The starting design is a nanobody: QVQLQESGGGLVQAGGSLRLSCKASGILVRDYNMTWYRQAPGKERELVALIFSNGRRYTVDSVKGRFTISRDNVQNTVYLEMNNLKPEDTAVYYCNAQNIGLRLMYWGQGTQVTVSS

Its target is a Bacillota protein containing a HicB-like antitoxin domain: MQKLFYPAIFHKAEEGGFWITFPDIPECMTQGDDMQQSYEMAVEALGLALASREEEKQEIPAPSEPCKFKVSDDEFCVVIEFDMLAYKKRTNSKAVKKTLSIPEWLNEEASALGINFSQVLQEALMQKVGIK

Predicted starting complex, target first:
Amino acid sequence: MQKLFYPAIFHKAEEGGFWITFPDIPECMTQGDDMQQSYEMAVEALGLALASREEEKQEIPAPSEPCKFKVSDDEFCVVIEFDMLAYKKRTNSKAVKKTLSIPEWLNEEASALGINFSQVLQEALMQKVGIK
Amino acid sequence: QVQLQESGGGLVQAGGSLRLSCKASGILVRDYNMTWYRQAPGKERELVALIFSNGRRYTVDSVKGRFTISRDNVQNTVYLEMNNLKPEDTAVYYCNAQNIGLRLMYWGQGTQVTVSS
């Protein structure tokens, strides 16, 4: 079990908080309203990006050294820990089927938009139970 | 069944303008962090502009003042307005959608932008 440590660039936002990028993983980005949330979101974003690459059988890039990146006055580098096994373990869930009823008009409207009902339900339930 | 379809690319003279569109189906763009990336031949894919689900928008310095990202929740479409185009803006432009809480990420196929000198 190996942990990896990726540099992230935290960019100060004018309205407060940060938006975050990862030099080694171009598709990995997020934001937060303060330092704590920003760090937590960076951890989750890194997990999503790397787990997505693994599932698509893409290469997991080696982390760059944090010292090699030039940052502006409004930026700083933060090293983000990642453990693929730990991420998969806490994000693994077995799907269960639930039979539900919704108004016919809502079914027709949502279907016309191509909405994935399971994804929407999961998002709403995660928010209700406090998972962000 | 989620699809992101980019359009609006093409050939344009330096100094010209283009508007890229990313139409989504299977998701609502207002619930996702939407990002434009670009990739020139032989180079790594790079971030261009992003709009978060809460409406915050950011652009990278190299295109700041020239490119604007926007979102139309009714049309379920994200736009990249590109002005004062330069030959170095030549690339395939990709749309990306992420919802980190749901652990979902989607890519479009890309649209080619070519800026002639």

Every structure and binding effect described here is computed, not measured. Numbering is sequential along each chain and follows no antibody scheme.

The nanobody's CDR2 lies against the target's strands. Leu50, Phe52 and Tyr58 meet target Trp19, Asn54 hydrogen-bonds to target Gln31, and Arg56 forms salt bridges with target Glu15 and Asp33. In CDR3, Ile100 and Met105 rest on helical surface, while Gln98 and framework Tyr37 hydrogen-bond to the backbone of the target's Pro26–Glu27 loop. Each step is made from, and compared with, the parent sequence, meaning the best design so far.

Problem 1. What do F52Y and N54Q do together in CDR2?

Solution. They are predicted to be very harmful. Phe52 originally lies against target Trp19, Met29, Thr30 and Gln31, with Asn54 bonded to Gln31. The variant cannot be placed reliably, so crowding by the longer side chains is only a guess.

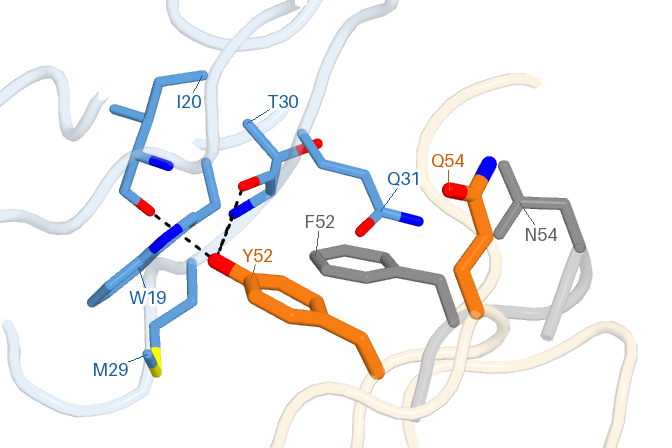
F52Y and N54Q, with old side chains gray, new ones orange, and target residues including Trp19, Met29 and Gln31 blue. Here and below, any dashes link polar atoms that lie close in one sampled model; the text counts only contacts that most of the models share.

Problem 2. What follows from Y106F, which removes a CDR3 hydroxyl?

Solution. Predicted affinity is essentially unchanged. The hydrogen bond to target Gln119 disappears and Phe106 finds no lasting partner, suggesting that this bond is dispensable. The parent sequence keeps tyrosine.

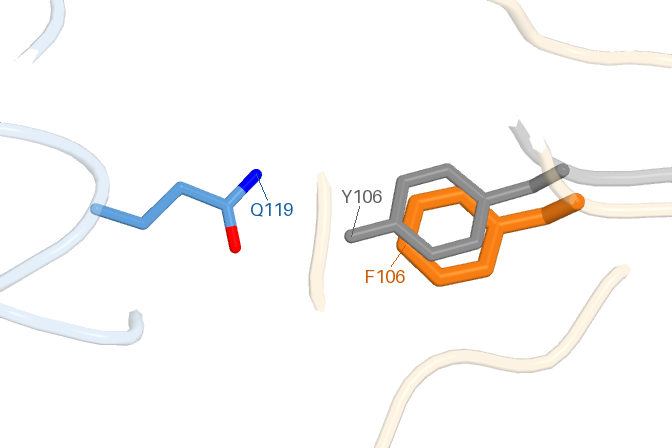
Y106F beside target Gln119.

Problem 3. How does N33D in CDR1 fare?

Solution. Predicted affinity increases, and this becomes the parent sequence. Amide and carboxylate alike only graze target Met29. Binder Gln98 moves its backbone hydrogen bond from target Glu27 to Met29, but the contacts do not clearly explain the gain.

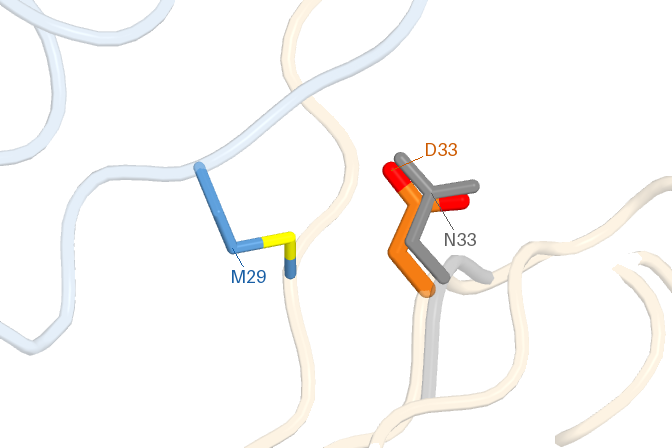
N33D near target Met29.

Problem 4. What happens with F52L in CDR2 and M105F in CDR3?

Solution. The pair is far inferior by the score, and no dependable binding arrangement emerges. Leucine removes the ring from the target's strands, while phenylalanine replaces a flexible chain lying against target Glu27 and Leu48. Either could be responsible.

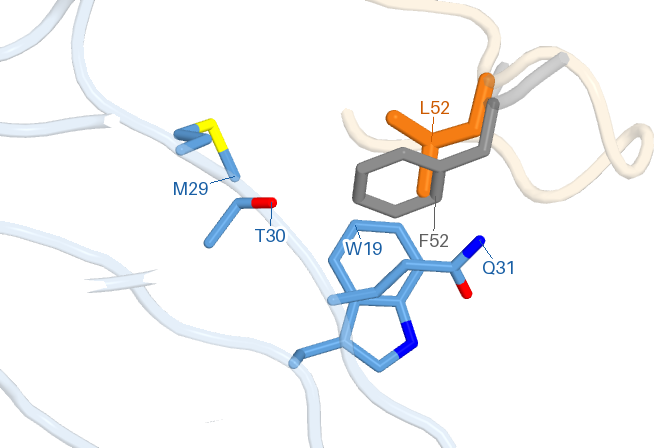
F52L among target Trp19, Met29, Thr30 and Gln31.

Problem 5. What does Y58F do in CDR2?

Solution. The variant is predicted to bind more weakly. Its ring still meets target Trp19 and also reaches Ala13, so the missing hydroxyl seems to matter more than the added packing.

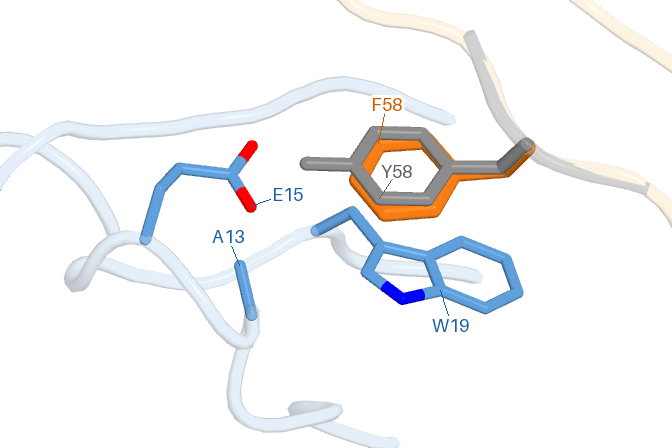
Y58F near target Ala13, Glu15 and Trp19, with the old binder overlaid on the new pose.

Problem 6. What about Y58E at the same position?

Solution. It is predicted to be helpful and enters the parent sequence. Glutamate stays against target Trp19 and adds a hydrogen bond, presumably to the indole NH. Binder Arg56 also gains contact with target Ala13 and bonds to the backbone of Gly16 and Phe18. Position 58 appears to favor a polar tip.

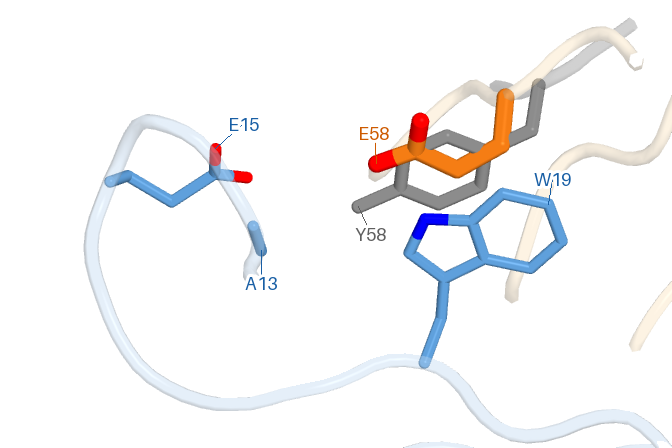
Y58E near target Ala13, Glu15 and Trp19.

Problem 7. How does F52Y fare alongside N99D in CDR3?

Solution. Predicted affinity decreases sharply, and the variant has no trustworthy pose. Asn99 only brushes target Leu48 in the parent sequence, whereas Phe52 is closely packed. Suspicion falls on the tyrosine, shared with the first step, though neither step isolates it.

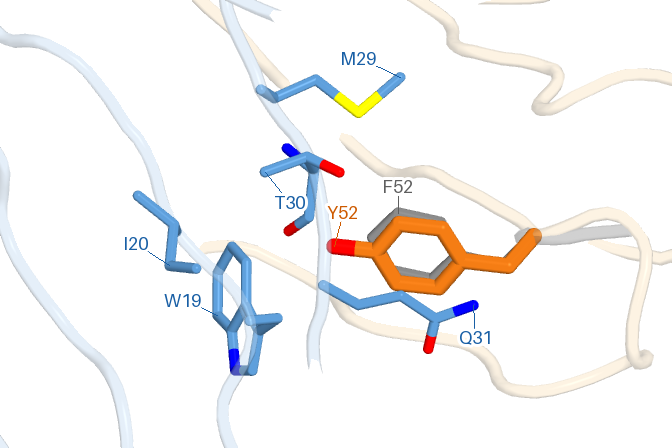
F52Y overlaid on the earlier pose, near target Trp19, Met29 and Gln31.

Problem 8. What is the effect of T59Y in CDR2?

Solution. It is predicted to be harmless, but brings no clear gain and is not kept. Threonine has no stable target contact, and even tyrosine only skims target Trp19, suggesting a peripheral position.

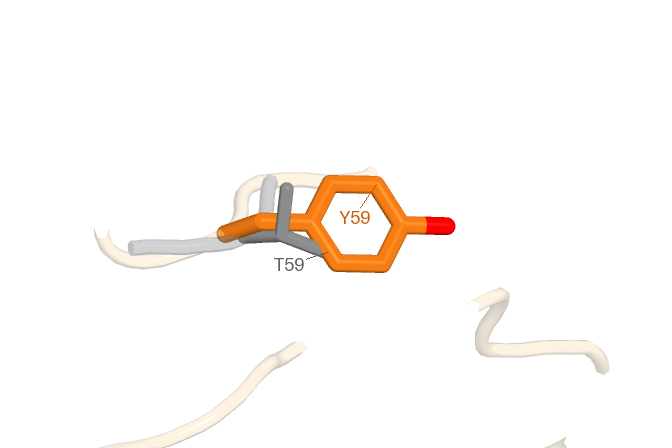
T59Y, with the old binder overlaid on the new pose and no target residue near enough to draw.

Problem 9. What comes of combining E58F and Q98F?

Solution. The variant is predicted to bind much more weakly. Phe58 touches target Trp19 without glutamate's hydrogen bond. Phe98 meets target Ala45 and Leu48 but gives up glutamine's bond to the Met29 backbone. Nonpolar contact apparently fails to replace these bonds, though the two effects cannot be separated.

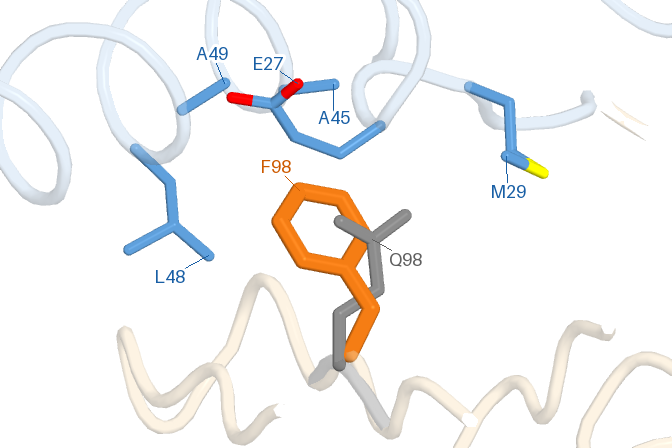
Q98F near target Met29, Ala45 and Leu48, with the old binder overlaid on the new pose.

Problem 10. How do R56Y and Q98M compare with the parent sequence?

Solution. They are inferior by the score. Tyr56 lies against target Ala13, Glu15 and Trp19 but lacks arginine's salt bridge and hydrogen bonds. Met98 retains contact with target Leu48, without the backbone bond. Lost polar pairing at either position may account for the decline.

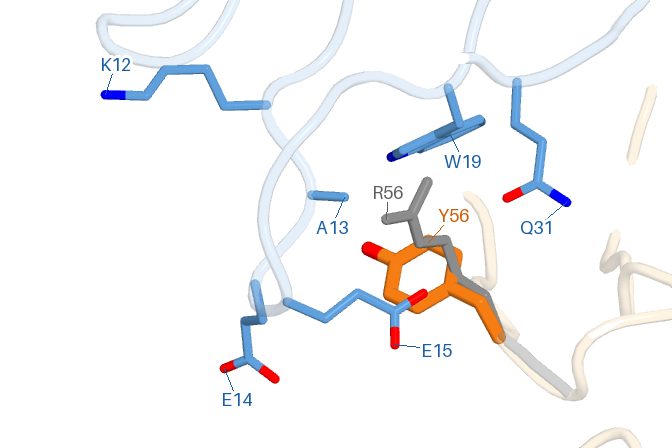
R56Y near target Ala13, Glu15 and Trp19, with the old binder overlaid on the new pose.

Problem 11. What do L50N and R56H do in CDR2?

Solution. Together they are predicted to be harmful. Residue 50 shifts from target Trp19 to Met29. Histidine hydrogen-bonds to target Glu15 but, being shorter and mostly neutral, reproduces neither arginine's salt bridge nor its bond to Gln31. Either substitution could carry the cost.

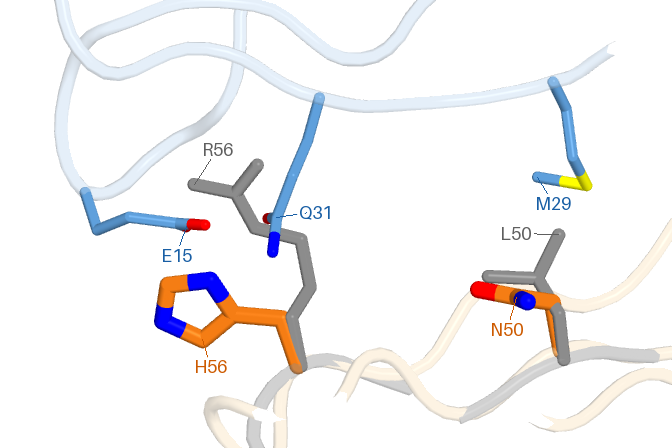
R56H and L50N near target Glu15, Met29 and Gln31, with the old binder overlaid on the new pose.

Problem 12. What follows from D33V in CDR1?

Solution. Predicted affinity decreases greatly. Valine, like aspartate, hardly reaches target Met29, yet binder Phe52 loses contact with that residue and Asn54 loses its bond to target Gln31. Position 33 may therefore influence how CDR2 sits.

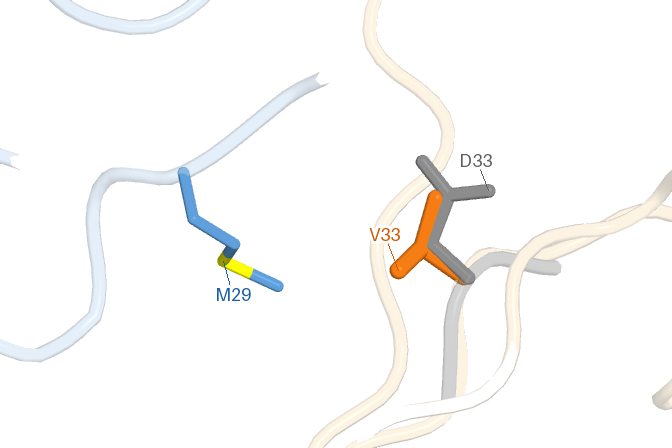
D33V near target Met29.

Problem 13. What happens when N54D accompanies E58Y?

Solution. The pair is superior by the score and is carried forward. Asp54 keeps the bond to target Gln31. Tyr58 gives up glutamate's bond to target Trp19, rests on Ala13 and Trp19, and hydrogen-bonds to Glu15. Binder Arg56 switches its salt bridge from target Glu15 to target Asp33. This rearranged network may explain the gain, which cannot be assigned to either substitution alone.

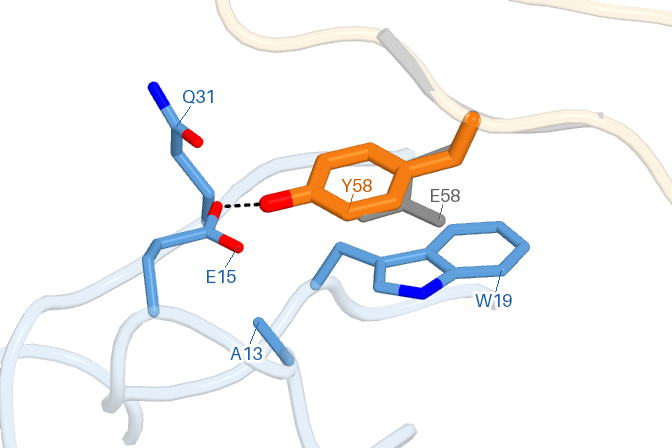
E58Y near target Ala13, Glu15 and Trp19, with the old binder overlaid on the new pose.

Problem 14. How does the binder respond to D33E?

Solution. It is predicted to bind more weakly. Both acids make only glancing contact with target Met29, so the contacts offer no explanation. Since charge is conserved, length presumably matters.

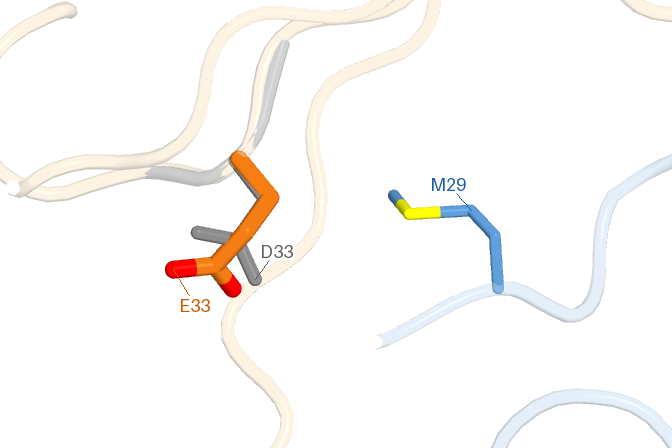
D33E near target Met29, with the old binder overlaid on the new pose.

Problem 15. What results from G26S in CDR1 with F52Q?

Solution. This step is far inferior by the score. Ser26 grazes target Gly114 and Asn116, where glycine had no regular partner. Gln52 keeps target Gln31 but loses the ring's contacts with Met29 and Thr30, and binder Asp54 loses its hydrogen bond. Position 52 is the likelier cause, though it is not isolated.

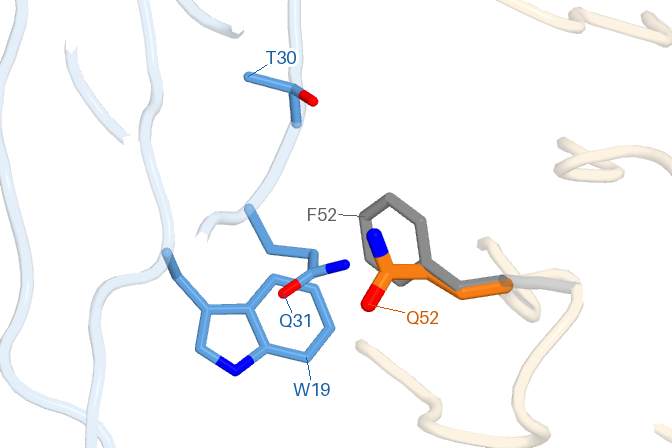
F52Q near target Trp19, Thr30 and Gln31, with the old binder overlaid on the new pose.

Problem 16. What does F52D do alone?

Solution. It is predicted to be very harmful. Aspartate touches only target Gln31, which loses its hydrogen bonds to binder Asp54 and Arg56. A small charged group seems unable to cover the surface as the ring does.

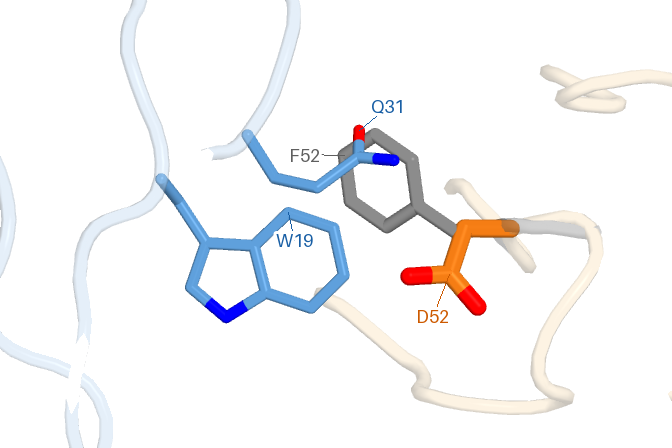
F52D near target Trp19 and Gln31, with the old binder overlaid on the new pose.

Problem 17. And F52T, with a small neutral side chain?

Solution. Predicted affinity again decreases steeply. Threonine meets target Trp19 in place of Met29, Thr30 and Gln31, and binder Asp54 loses its bond. Charge alone thus cannot explain this position's sensitivity, and phenylalanine's size and flat shape probably matter.

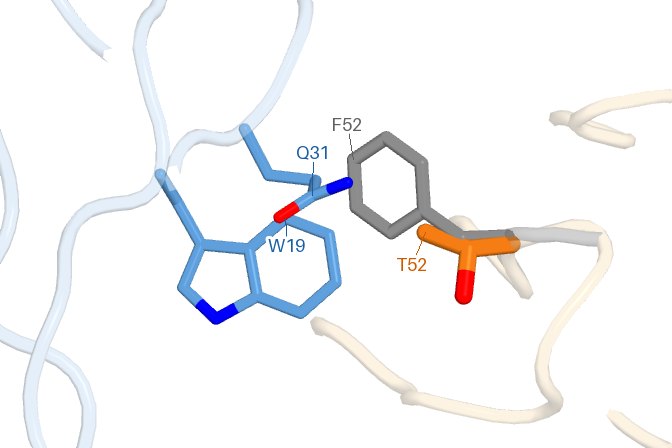
F52T near target Trp19 and Gln31, with the old binder overlaid on the new pose.

Problem 18. What is the effect of L104E in CDR3?

Solution. Predicted binding is about the same, and the parent sequence stands. Both side chains merely brush target Leu48, which may be why a charge is tolerated. Binder Leu102 loses contact with target Met126 at no evident cost.

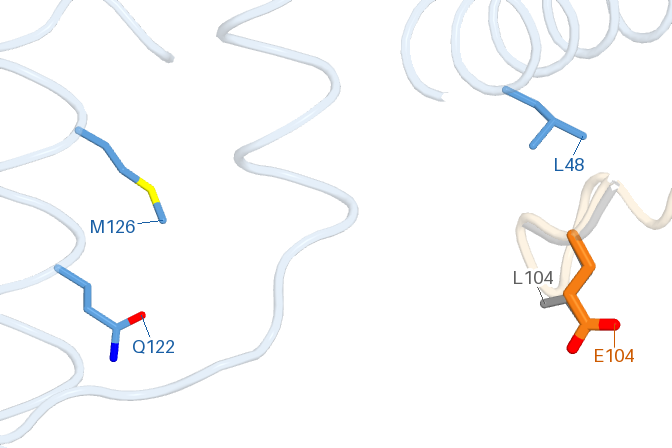
L104E near target Leu48, Gln122 and Met126.

The best design comes from step 13 and is predicted to bind much more tightly than the start. It carries N33D and N54D, with position 58 back at tyrosine: QVQLQESGGGLVQAGGSLRLSCKASGILVRDYDMTWYRQAPGKERELVALIFSDGRRYTVDSVKGRFTISRDNVQNTVYLEMNNLKPEDTAVYYCNAQNIGLRLMYWGQGTQVTVSS

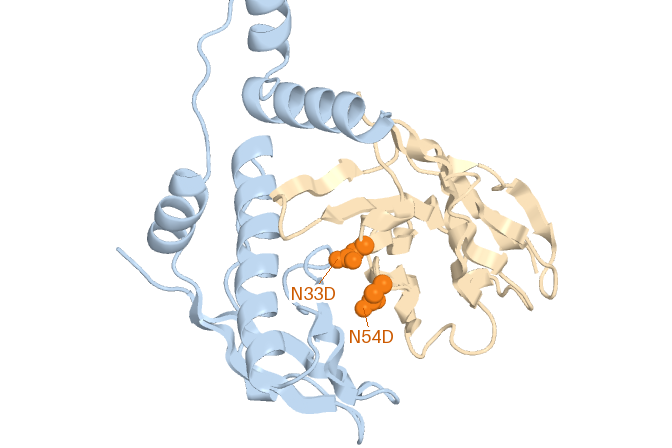
The final complex, with the target pale blue, the binder pale orange, and the N33D and N54D side chains as orange spheres.

Against this target, the predictions favor a binder with phenylalanine at 52, lying across target Met29, Thr30 and Gln31. Around it they favor polar partners: Asp54 bonding to target Gln31, Arg56 reaching a target acid, and a hydrogen-bonding side chain at 58, either glutamate or, alongside Asp54, tyrosine. Binder position 33 does best as aspartate despite scant contact.

The favored interface also retains Leu50 against target Trp19, Gln98 and Tyr37 bonded to target backbone, and hydrophobic Ile100 and Met105 on the helical surface, although none of these is tested alone. The substitutions at 59, 104 and 106 make little difference. The predictions argue against replacing Phe52, putting valine or glutamate at 33, or trading the polar groups at 56, 58 and 98 for packing alone.